# An antibody Fv against a Halomonas chemotaxis protein

The target was a methyl-accepting chemotaxis protein from Halomonas, possibly a single domain of it.

Target sequence: MDDKMSKVDEASQKISALVASIDGIASQTNLLSLNAAIEAARAGEAGRGFAVVAQEVRRLAESSSNAARKVSSSVEITRSLLGELKETLKHLAEKK

Starting Fv: VH: QVQLVQSGAEVKKPGSSVKVSCKASGYTFSGYNISWVRQAPGQGLEYLGIIAPLSGKTNYNEKFKGRVTITADKSTSTAYMELSSLRSEDTAVYYCARDDVTGSLTGRGIDVWGQGTMVTVSS VL: DVVMTQSPLSLPVTLGQPASISCRSSQSLVDPFGITALYWFQQRPGQSPRRLIYEASNRASGVPDRFSGSGSGTDFTLKISRVEAEDVGVYYCMQDLYYPPTFGQGTKLEIK

The two are predicted to dock like this:
Amino acid sequence: MDDKMSKVDEASQKISALVASIDGIASQTNLLSLNAAIEAARAGEAGRGFAVVAQEVRRLAESSSNAARKVSSSVEITRSLLGELKETLKHLAEKK
Amino acid sequence: QVQLVQSGAEVKKPGSSVKVSCKASGYTFSGYNISWVRQAPGQGLEYLGIIAPLSGKTNYNEKFKGRVTITADKSTSTAYMELSSLRSEDTAVYYCARDDVTGSLTGRGIDVWGQGTMVTVSS
Amino acid sequence: DVVMTQSPLSLPVTLGQPASISCRSSQSLVDPFGITALYWFQQRPGQSPRRLIYEASNRASGVPDRFSGSGSGTDFTLKISRVEAEDVGVYYCMQDLYYPPTFGQGTKLEIK
């Protein structure tokens, strides 16, 4: 029982770290795509198609960051609930 | 039953601040986030920001960044929103709302709203 | 910010008749995993909003089955199969794929 709950908590911690890395990648992608959009705008007509792609990449980075933020919050809640469940089960076992 | 009860109406002068409270009951406070939304008279709904009470992490609508502060007190199951440097266009009903970020990849979203707090800014 | 456009803005309906409300977004609301971050709320006169639909088509708990949501991409619809007197109010769509969440301007449903 406790071993399985400990493994679930460990997996949840790893997911939290992965989500934080994804958020960091999204932030970097946002900055790179913003810079790309600026350079495409400076190229005028020649850069018009590239500017559209750069803006779309930026929007995807923004939505990925938003999704990562929501997942991070959900994982934190799950870990908190698992901690409460573990304490409840420990309390019940001690009444024996 | 899930309930969010907000503090009472306020009349403020331009340049001052207002702090609205939102007391949660009927659910595990740290199991949901709290969003803040306002509704100006005759206008639509406008999102201010969100707090995760478990961690205290916030995210603000950039339109209000620098003027809005959202906090939560887990021991009292209460969230707070403070808006500074008030202007007449900040006159609105301010809502807190429970935000369910679980159950799906985009979350089930805002589900339960407080009763609203009217903030009137006039000289 | 993503612009959400509702039509009609005023919707008079005869009791027992169907009603349909349109919501259009300035950008696609489908995330990379195919989930649509589109929500519907009802605000009855003098009350706070309540959630009706999440993720474009999922009915929230306690919402009558006469309410249904549909659509994808940029075009979304809320339908009420048989309007009842208690359905009077303002209906809002909201997107939450791009931060900050943004709302449509609202559709006022009235009984003729």
């Amino acid at each position: 029982m406790d071993d399985k709950m400990s493994k679930v908590d460990e997996a949840s911690q790893k997911i939290s770290a992965l989500v934080a890395s994804i958020d960091g990648i999204a932030s970097q992608t946002n900055l790179l795509s913003l810079n790309a959009a600026i350079e495409a705008a400076r190229a005028g007509e020649a850069g018009r198609g590239f500017a559209v792609v750069a803006q779309e990449v930026r929007r995807l980075a923004e939505s990925s960051s938003n999704a990562a933020r929501k997942v991070s919050s959900s994982v934190e809640i799950t870990r908190s609930l698992l901690g409460e469940l573990k304490e409840t089960l420990k309390h019940l076992a001690e009444k024996k | 039953q899930v309930q969010l009860v907000q503090s009472g109406a306020e009349v403020k002068k331009p340049g001052s601040s207002v702090k609205v409270s939102c007391k949660a009951s009927g659910y595990t406070f740290s199991g949901y986030n709290i969003s803040w939304v306002r509704q100006a008279p005759g206008q639509g709904l406008e999102y201010l920001g969100i707090i995760a009470p478990l961690s205290g992490k916030t995210n603000y609508n950039e339109k209000f960044k620098g003027r809005v502060t959202i906090t939560a007190d887990k021991s009292t199951s209460t969230a707070y929103m403070e808006l500074s440097s008030l202007r007449s266009e900040d006159t609105a009903v301010y809502y807190c709302a429970r935000d369910d970020v679980t159950g799906s990849l985009t979350g089930r979203g805002i589900d339960v709203w407080g009763q609203g707090t009217m903030v009137t800014v006039s000289s | 910010d993503v612009v959400m456009t509702q039509s009609p803005l005023s919707l008079p309906v005869t009791l027992g008749q169907p009603a349909s409300i349109s919501c259009r977004s300035s950008q696609s609301l489908v995330d990379p995993f195919g989930i649509t971050a589109l929500y519907w709320f009802q605000q009855r006169p003098g009350q706070s909003p309540r959630r009706l639909i999440y993720e474009a088509s999922n009915r929230a708990s306690g919402v009558p089955d006469r309410f249904s949501g549909s659509g994808s991409g940029t075009d979304f619809t809320l339908k009420i199969s048989r309007v009842e007197a208690e359905d009077v109010g303002v209906y809002y769509c909201m997107q939450d794929l791009y931060y900050p969440p943004t709302f449509g301007q609202g559709t006022k449903l009235e009984i003729k």

The site was a helical surface running from Arg59 to Glu84, mixing charged side chains, serines and a few hydrophobic residues. Binder residues carry H: for the heavy chain or L: for the light chain, target residues have no prefix, and numbering is sequential along each chain. All structures and binding outcomes were computed, not measured.

At the start, L:Gln27 and L:Tyr98 lay against Arg59, and L:Asp96 formed a salt bridge with Lys70. H:Asn33 and CDR-H3 met the stretch around Ser73, while H:Leu54 covered Glu76, Ile77 and Ser80.

## CDR-H2 and CDR-L3

The predicted grip of the H:Leu54Pro, H:Asn59Asp mutant on the target loosened. No reliable pose emerged. Proline may have sacrificed the leucine's packing or distorted the loop, but its effect could not be separated from that of replacing H:Asn59, which had grazed Arg69.

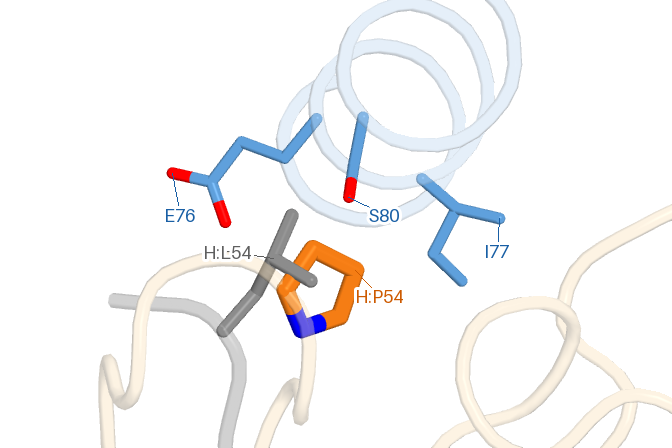
H:Leu54Pro beside Glu76, Ile77 and Ser80, with the old side chain gray, the new one orange and target residues blue. Only one of the repeated predictions is pictured each time, with dashes for its possible hydrogen bonds; some don't hold up in repeat predictions, and the text doesn't count them.

Modelled with the target, the mutant carrying H:Tyr32Arg, H:Ser55Gly, L:Asp96Phe and L:Tyr98Arg was seemingly a weaker binder. It could not be placed with confidence. The heavy-chain residues had only brushed Ile77 and Glu76, so the light chain offered the likelier explanation: phenylalanine removed the charge that paired with Lys70, and arginine put a positive charge where tyrosine had rested on Arg59 and Ser63.

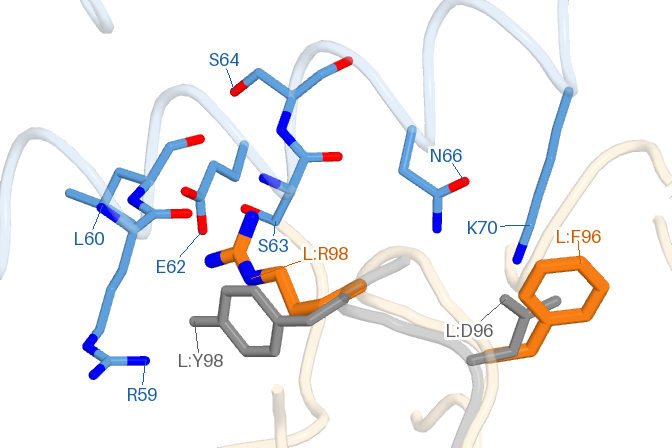
L:Tyr98Arg and L:Asp96Phe laid onto the earlier pose, near Arg59, Ser63, Asn66 and Lys70.

H:Asn59Asp with L:Tyr99Ala was evaluated for its effect on binding, and the predicted call was unfavorable. Both original residues had sat at the edge of Arg69, the tyrosine also near Asn66. The mutant had no dependable pose, and such faint contacts did not explain why.

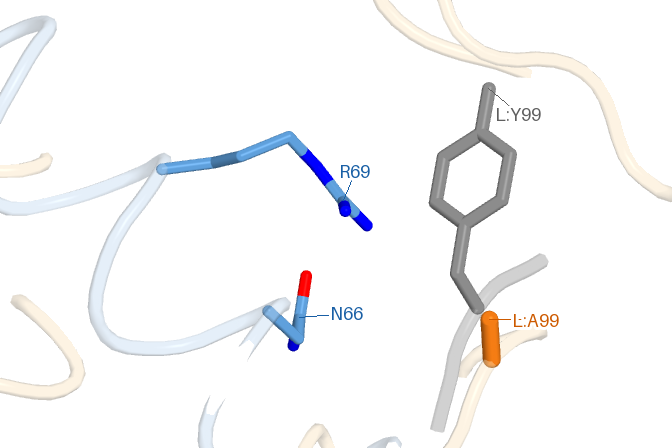
L:Tyr99Ala beside Asn66 and Arg69.

With H:Ala52Lys and L:Tyr98Phe, predicted binding likely ranked below that of the running best, still the starting design. The bound arrangement was uncertain. A long lysine may not have fitted where alanine skimmed Ser73, although the tyrosine lying on Arg59 and Ser63 also lost its hydroxyl.

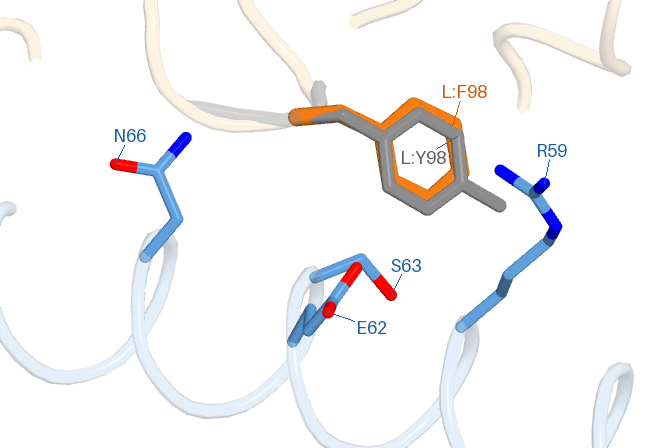
L:Tyr98Phe laid onto the earlier pose, with Arg59, Glu62, Ser63 and Asn66.

## The surface around Ile77

H:Gly31Lys with L:Tyr99Phe was computed against the running best, and the outcome was positive for binding. In CDR-H1, glycine had scarcely reached Ile77, whereas lysine lay against Ile77 and Leu81, plausibly using its long hydrocarbon stem to cover them. The phenylalanine kept the tyrosine's marginal contact with Asn66 and Arg69. Neither swap was isolated, and both were carried forward.

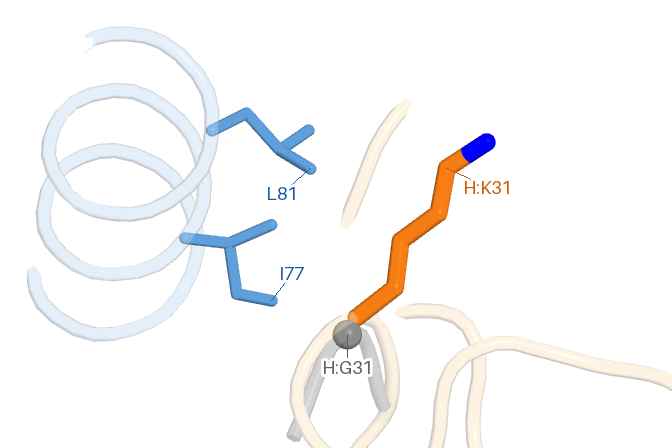
H:Gly31Lys beside Ile77 and Leu81.

Next assessed was the H:Lys31Tyr, H:Val101Arg, L:Asp96Trp, L:Tyr98Gln mutant, and its predicted binding was far weaker than that of the running best. No convincing complex formed. The swaps replaced side chains that had covered Ile77, Leu81, Ser73, Ser74, Arg59 and Ser63, and removed the acid facing Lys70. Any of these changes could have contributed.

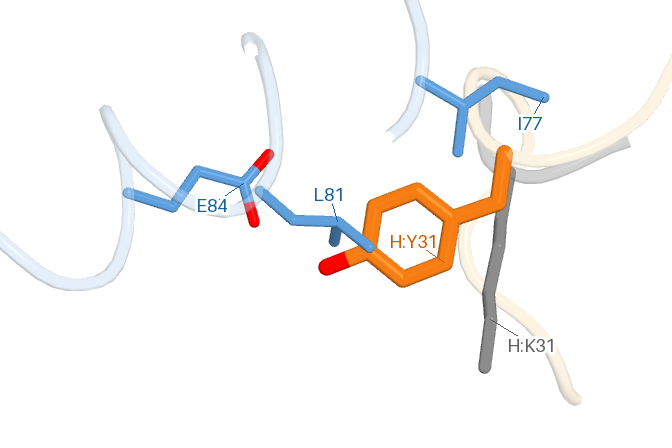
H:Lys31Tyr laid onto the earlier pose, near Ile77, Leu81 and Glu84.

The modelled grip of the H:Leu54Gly mutant loosened greatly. This swap alone left the binder without a credible pose. Glycine offered no side chain to Glu76, Ile77 and Ser80 and probably made CDR-H2 more flexible, suggesting that this design depended on the leucine for packing or loop shape.

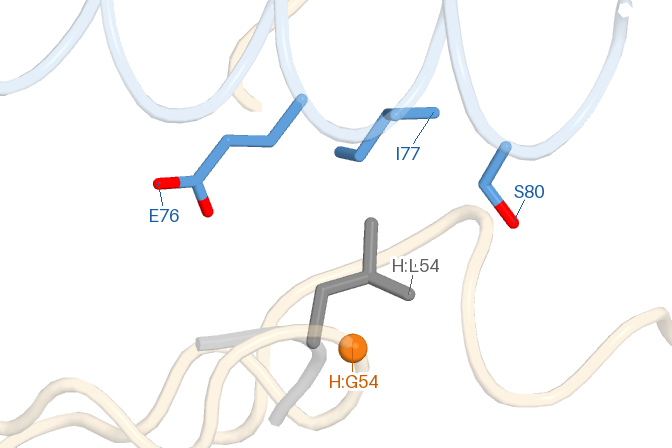
H:Leu54Gly beside Glu76, Ile77 and Ser80.

The H:Ser30Tyr mutant, modelled in complex, was seemingly no different as a binder. Serine had hovered near Ile77 and Ser80, while tyrosine leaned on Ser80 and hydrogen-bonded to Glu84. However, H:Lys31 lost its packing against Ile77, perhaps cancelling the gain. The swap was not kept.

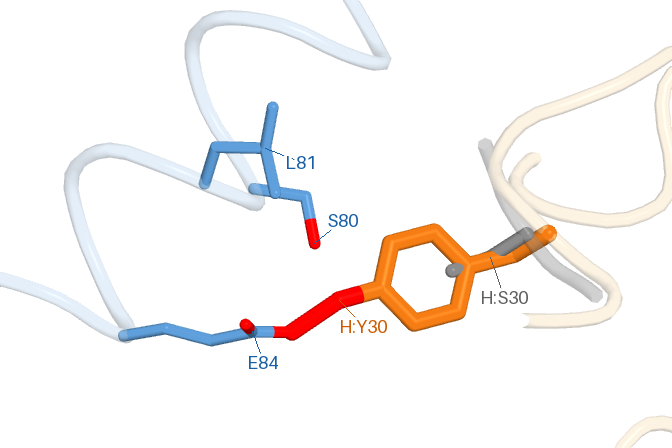
H:Ser30Tyr with Ser80, Leu81 and Glu84.

H:Ala52Ile with L:Ala37Leu was evaluated, and the predicted call was strongly unfavorable. H:Ala52 had just reached Ser73, and L:Ala37, in CDR-L1, had made no consistent target contact. The mutant found no settled pose, possibly because one or both larger side chains crowded their surroundings.

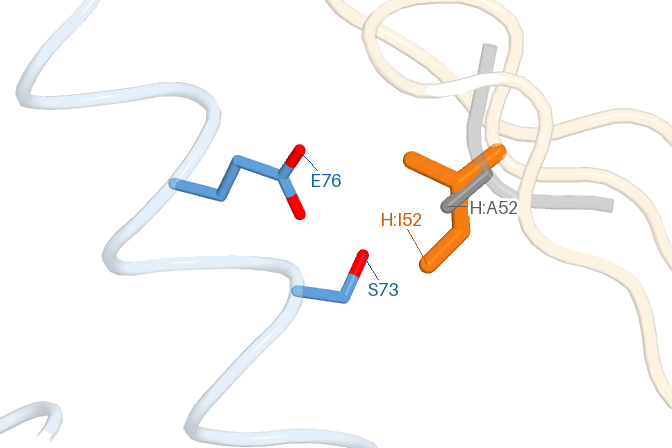
H:Ala52Ile beside Ser73 and Glu76.

With H:Leu54Ala and H:Ser55Thr, expected binding ranked far below that of the running best. No trustworthy pose remained. Alanine shortened the side chain spanning Glu76, Ile77 and Ser80, and threonine's extra methyl may have disturbed the hydrogen bond that H:Ser55 had made to Glu76.

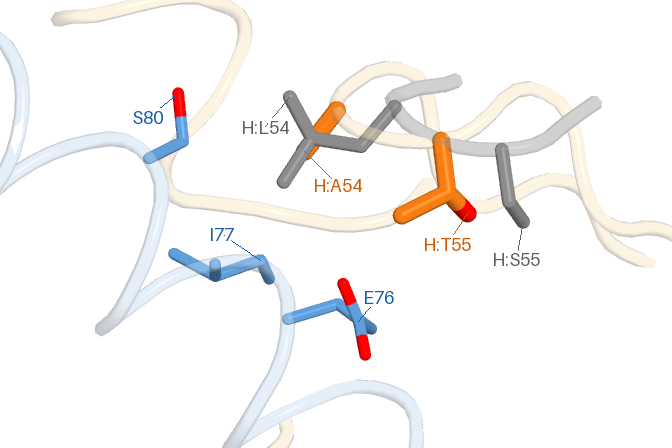
H:Leu54Ala and H:Ser55Thr near Glu76, Ile77 and Ser80.

## The light chain near Ser63

L:Leu97Asn was computed against the running best and came out positive for binding. The residue gave up its packing on Ser63 but retained its backbone hydrogen bond to Asn66. Elsewhere, L:Pro32 settled onto Ser63 and Ser64 and H:Thr102 onto Ile77, while H:Val101 left Ser74 and H:Thr106 lost its backbone hydrogen bond to Lys70. A smaller, polar side chain may have let the Fv reseat on this serine-rich surface. The swap was kept.

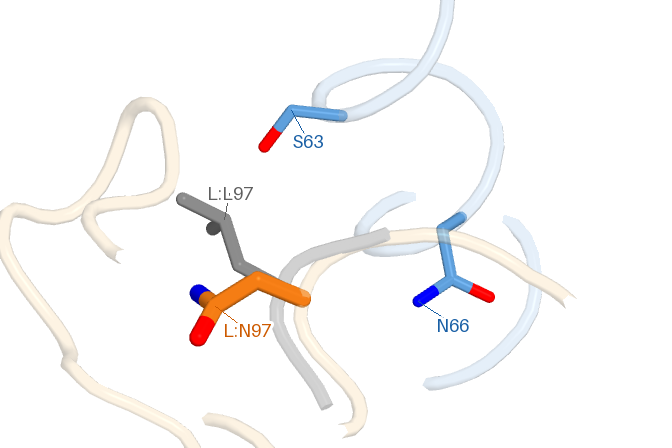
L:Leu97Asn beside Ser63 and Asn66.

When the L:Pro32Ser mutant was assessed, its predicted binding was on par with that of the running best. The CDR-L1 proline's packing against Ser63 and Ser64 gave way to a hydrogen bond with Ser64, apparently an even trade. Proline stayed.

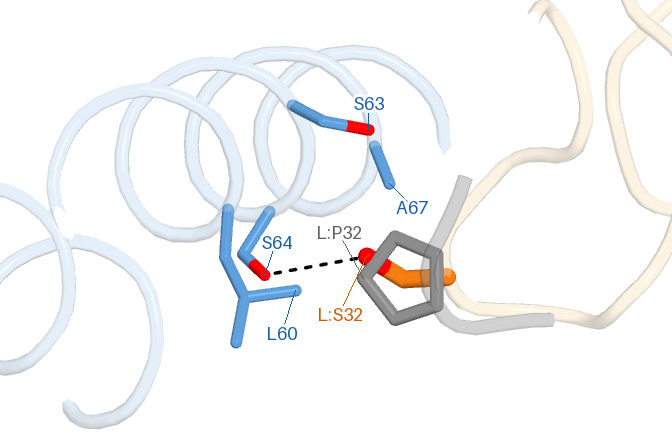
L:Pro32Ser with Leu60, Ser63, Ser64 and Ala67.

## The middle of the site and its flanks

The predicted grip of the H:Ser30Thr, L:Ala37Val mutant tightened. Before and after, these positions only grazed Ile77 and Lys70, respectively, so their own contacts did not explain the gain. H:Val101 gained packing against Lys70, and H:Lys31 lost a salt bridge with Glu84. The small branched side chains may have adjusted the loops, and both were carried forward.

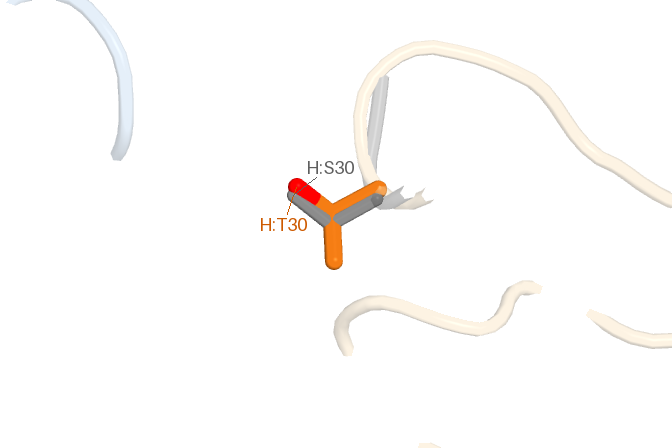
H:Ser30Thr, with no target residue close enough to be drawn.

Modelled with the target, the mutant combining H:Asn33Glu, H:Ala52Val, H:Leu54Ala and H:Lys57Arg was seemingly a stronger binder. H:Glu33 preserved the hydrogen bond to Ser73, packed against it and added a salt bridge with Arg69. H:Val52 rested on Ser73, which alanine had hardly reached. H:Arg57 retained lysine's salt bridge with Glu76, lay against that residue and hydrogen-bonded to Ser73 and the Arg69 backbone, as arginine's broad, donor-rich tip allows.

H:Ala54 kept only the Ile77 part of leucine's footprint, and L:Phe33 left Val71. Meanwhile H:Ser55 packed against Glu76, H:Thr30 hydrogen-bonded to Glu84, and H:Thr106 regained its backbone bond to Lys70. Alanine at H:54 had fared badly alongside H:Ser55Thr, so the retained serine or the new polar network may have compensated here. All four swaps entered the running best.

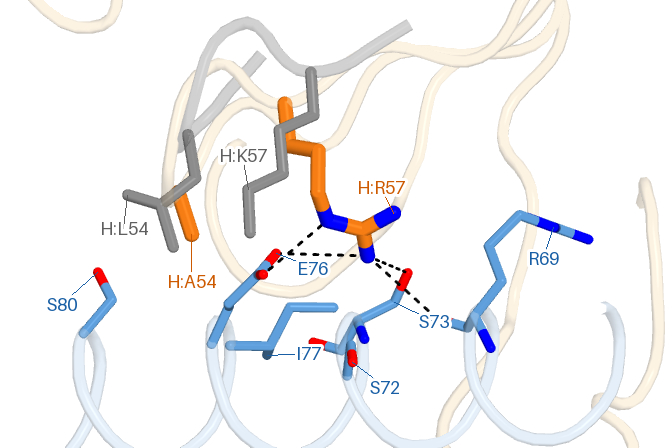
H:Lys57Arg and H:Leu54Ala with Arg69, Ser73, Glu76, Ile77 and Ser80.

The set H:Lys31Gln, H:Ala54Ser, H:Asn59Pro and L:Phe99Leu was evaluated, and the predicted call was unfavorable. Glutamine packed against Leu81, which lysine by then only brushed, and proline preserved asparagine's contact with Arg69. However, serine drew back from Ile77, and leucine lost the packing that L:Phe99 had acquired on Arg69. H:Glu33 and H:Val52 stopped packing against Ser73, and L:Asp96 lost a salt bridge it had formed with Arg69. These central losses probably outweighed the peripheral gain.

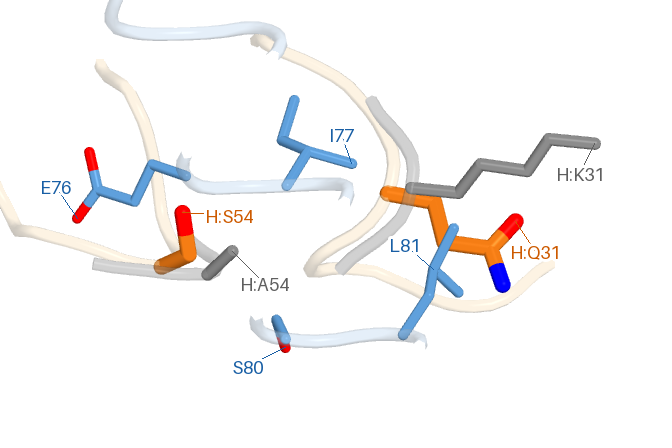
H:Ala54Ser and H:Lys31Gln near Glu76, Ile77, Ser80 and Leu81.

With H:Lys31His, H:Val52Leu, L:Asp96Glu and L:Tyr98Trp, predicted binding ranked far below that of the running best. The mutant could not be reliably positioned. H:Lys31 had been marginal, but the other swaps enlarged residues fitted against Ser73, against Arg69 and Lys70, and against Arg59, Glu62 and Ser63. Keeping their general chemistry may not have made up for changing their shape.

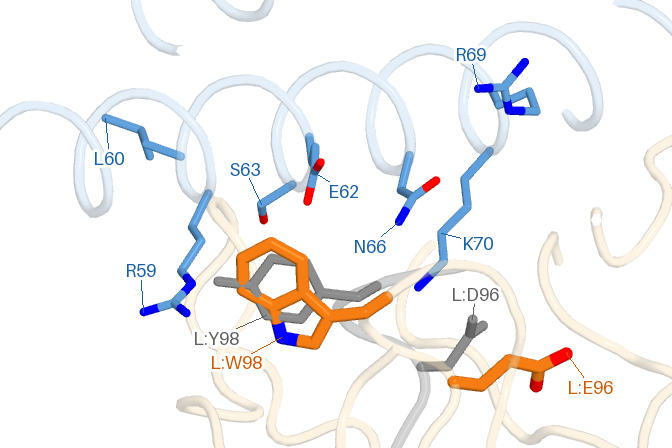
L:Tyr98Trp and L:Asp96Glu laid onto the earlier pose, near Arg59, Glu62, Ser63, Asn66, Arg69 and Lys70.

H:Ile50Leu with H:Ser55Gly was computed against the running best, and the outcome was flat for binding. Leucine, like isoleucine, only skimmed Arg69. Glycine lost serine's hydrogen bond and packing with Glu76, and H:Arg57 came close to the like-charged Arg69. The contacts did not explain why this was tolerated. Neither swap was kept.

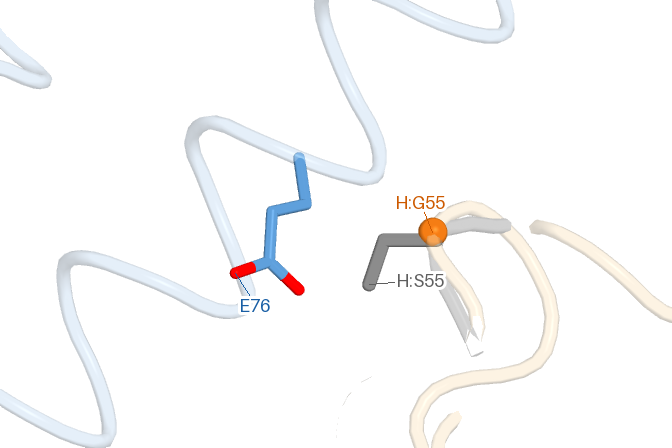
H:Ser55Gly beside Glu76.

## The whole interface

The best design carried H:Ser30Thr, H:Gly31Lys, H:Asn33Glu, H:Ala52Val, H:Leu54Ala, H:Lys57Arg, L:Ala37Val, L:Leu97Asn and L:Tyr99Phe. It was predicted to bind far better than the start, with a confidently modelled interface.

Final Fv: VH: QVQLVQSGAEVKKPGSSVKVSCKASGYTFTKYEISWVRQAPGQGLEYLGIIVPASGRTNYNEKFKGRVTITADKSTSTAYMELSSLRSEDTAVYYCARDDVTGSLTGRGIDVWGQGTMVTVSS VL: DVVMTQSPLSLPVTLGQPASISCRSSQSLVDPFGITVLYWFQQRPGQSPRRLIYEASNRASGVPDRFSGSGSGTDFTLKISRVEAEDVGVYYCMQDNYFPPTFGQGTKLEIK

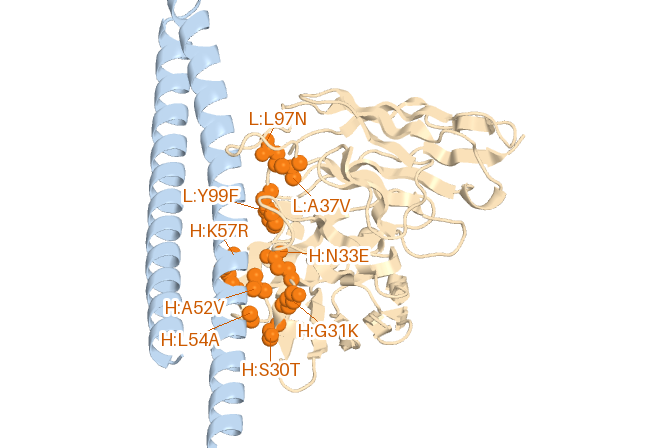
The final complex, with the target pale blue, the binder pale orange and side chains that differ from the start as orange spheres.

The predictions favored matched charges across the middle of the site: acids at L:96 and H:33 facing the Arg69 and Lys70 patch, and arginine at H:57 facing Glu76. Around these they favored valine at H:52 against Ser73, phenylalanine at L:99 against Arg69, tyrosine at L:98 against Arg59, and a nonpolar side chain at H:54 against Ile77. Asparagine at L:97, near Ser63, was the only gain shown by a lone swap, so the other preferences rested largely on combinations.

The predictions disfavored glycine at H:54, and alanine there succeeded only alongside the reworked contacts around Ser73 and Glu76. Mutants that put anything larger than valine at H:52, or replaced L:Asp96 or L:Tyr98, all ranked lower, though always with other swaps present. Overall, the models favored complementary charge and compact packing over added bulk in the middle of this helical surface.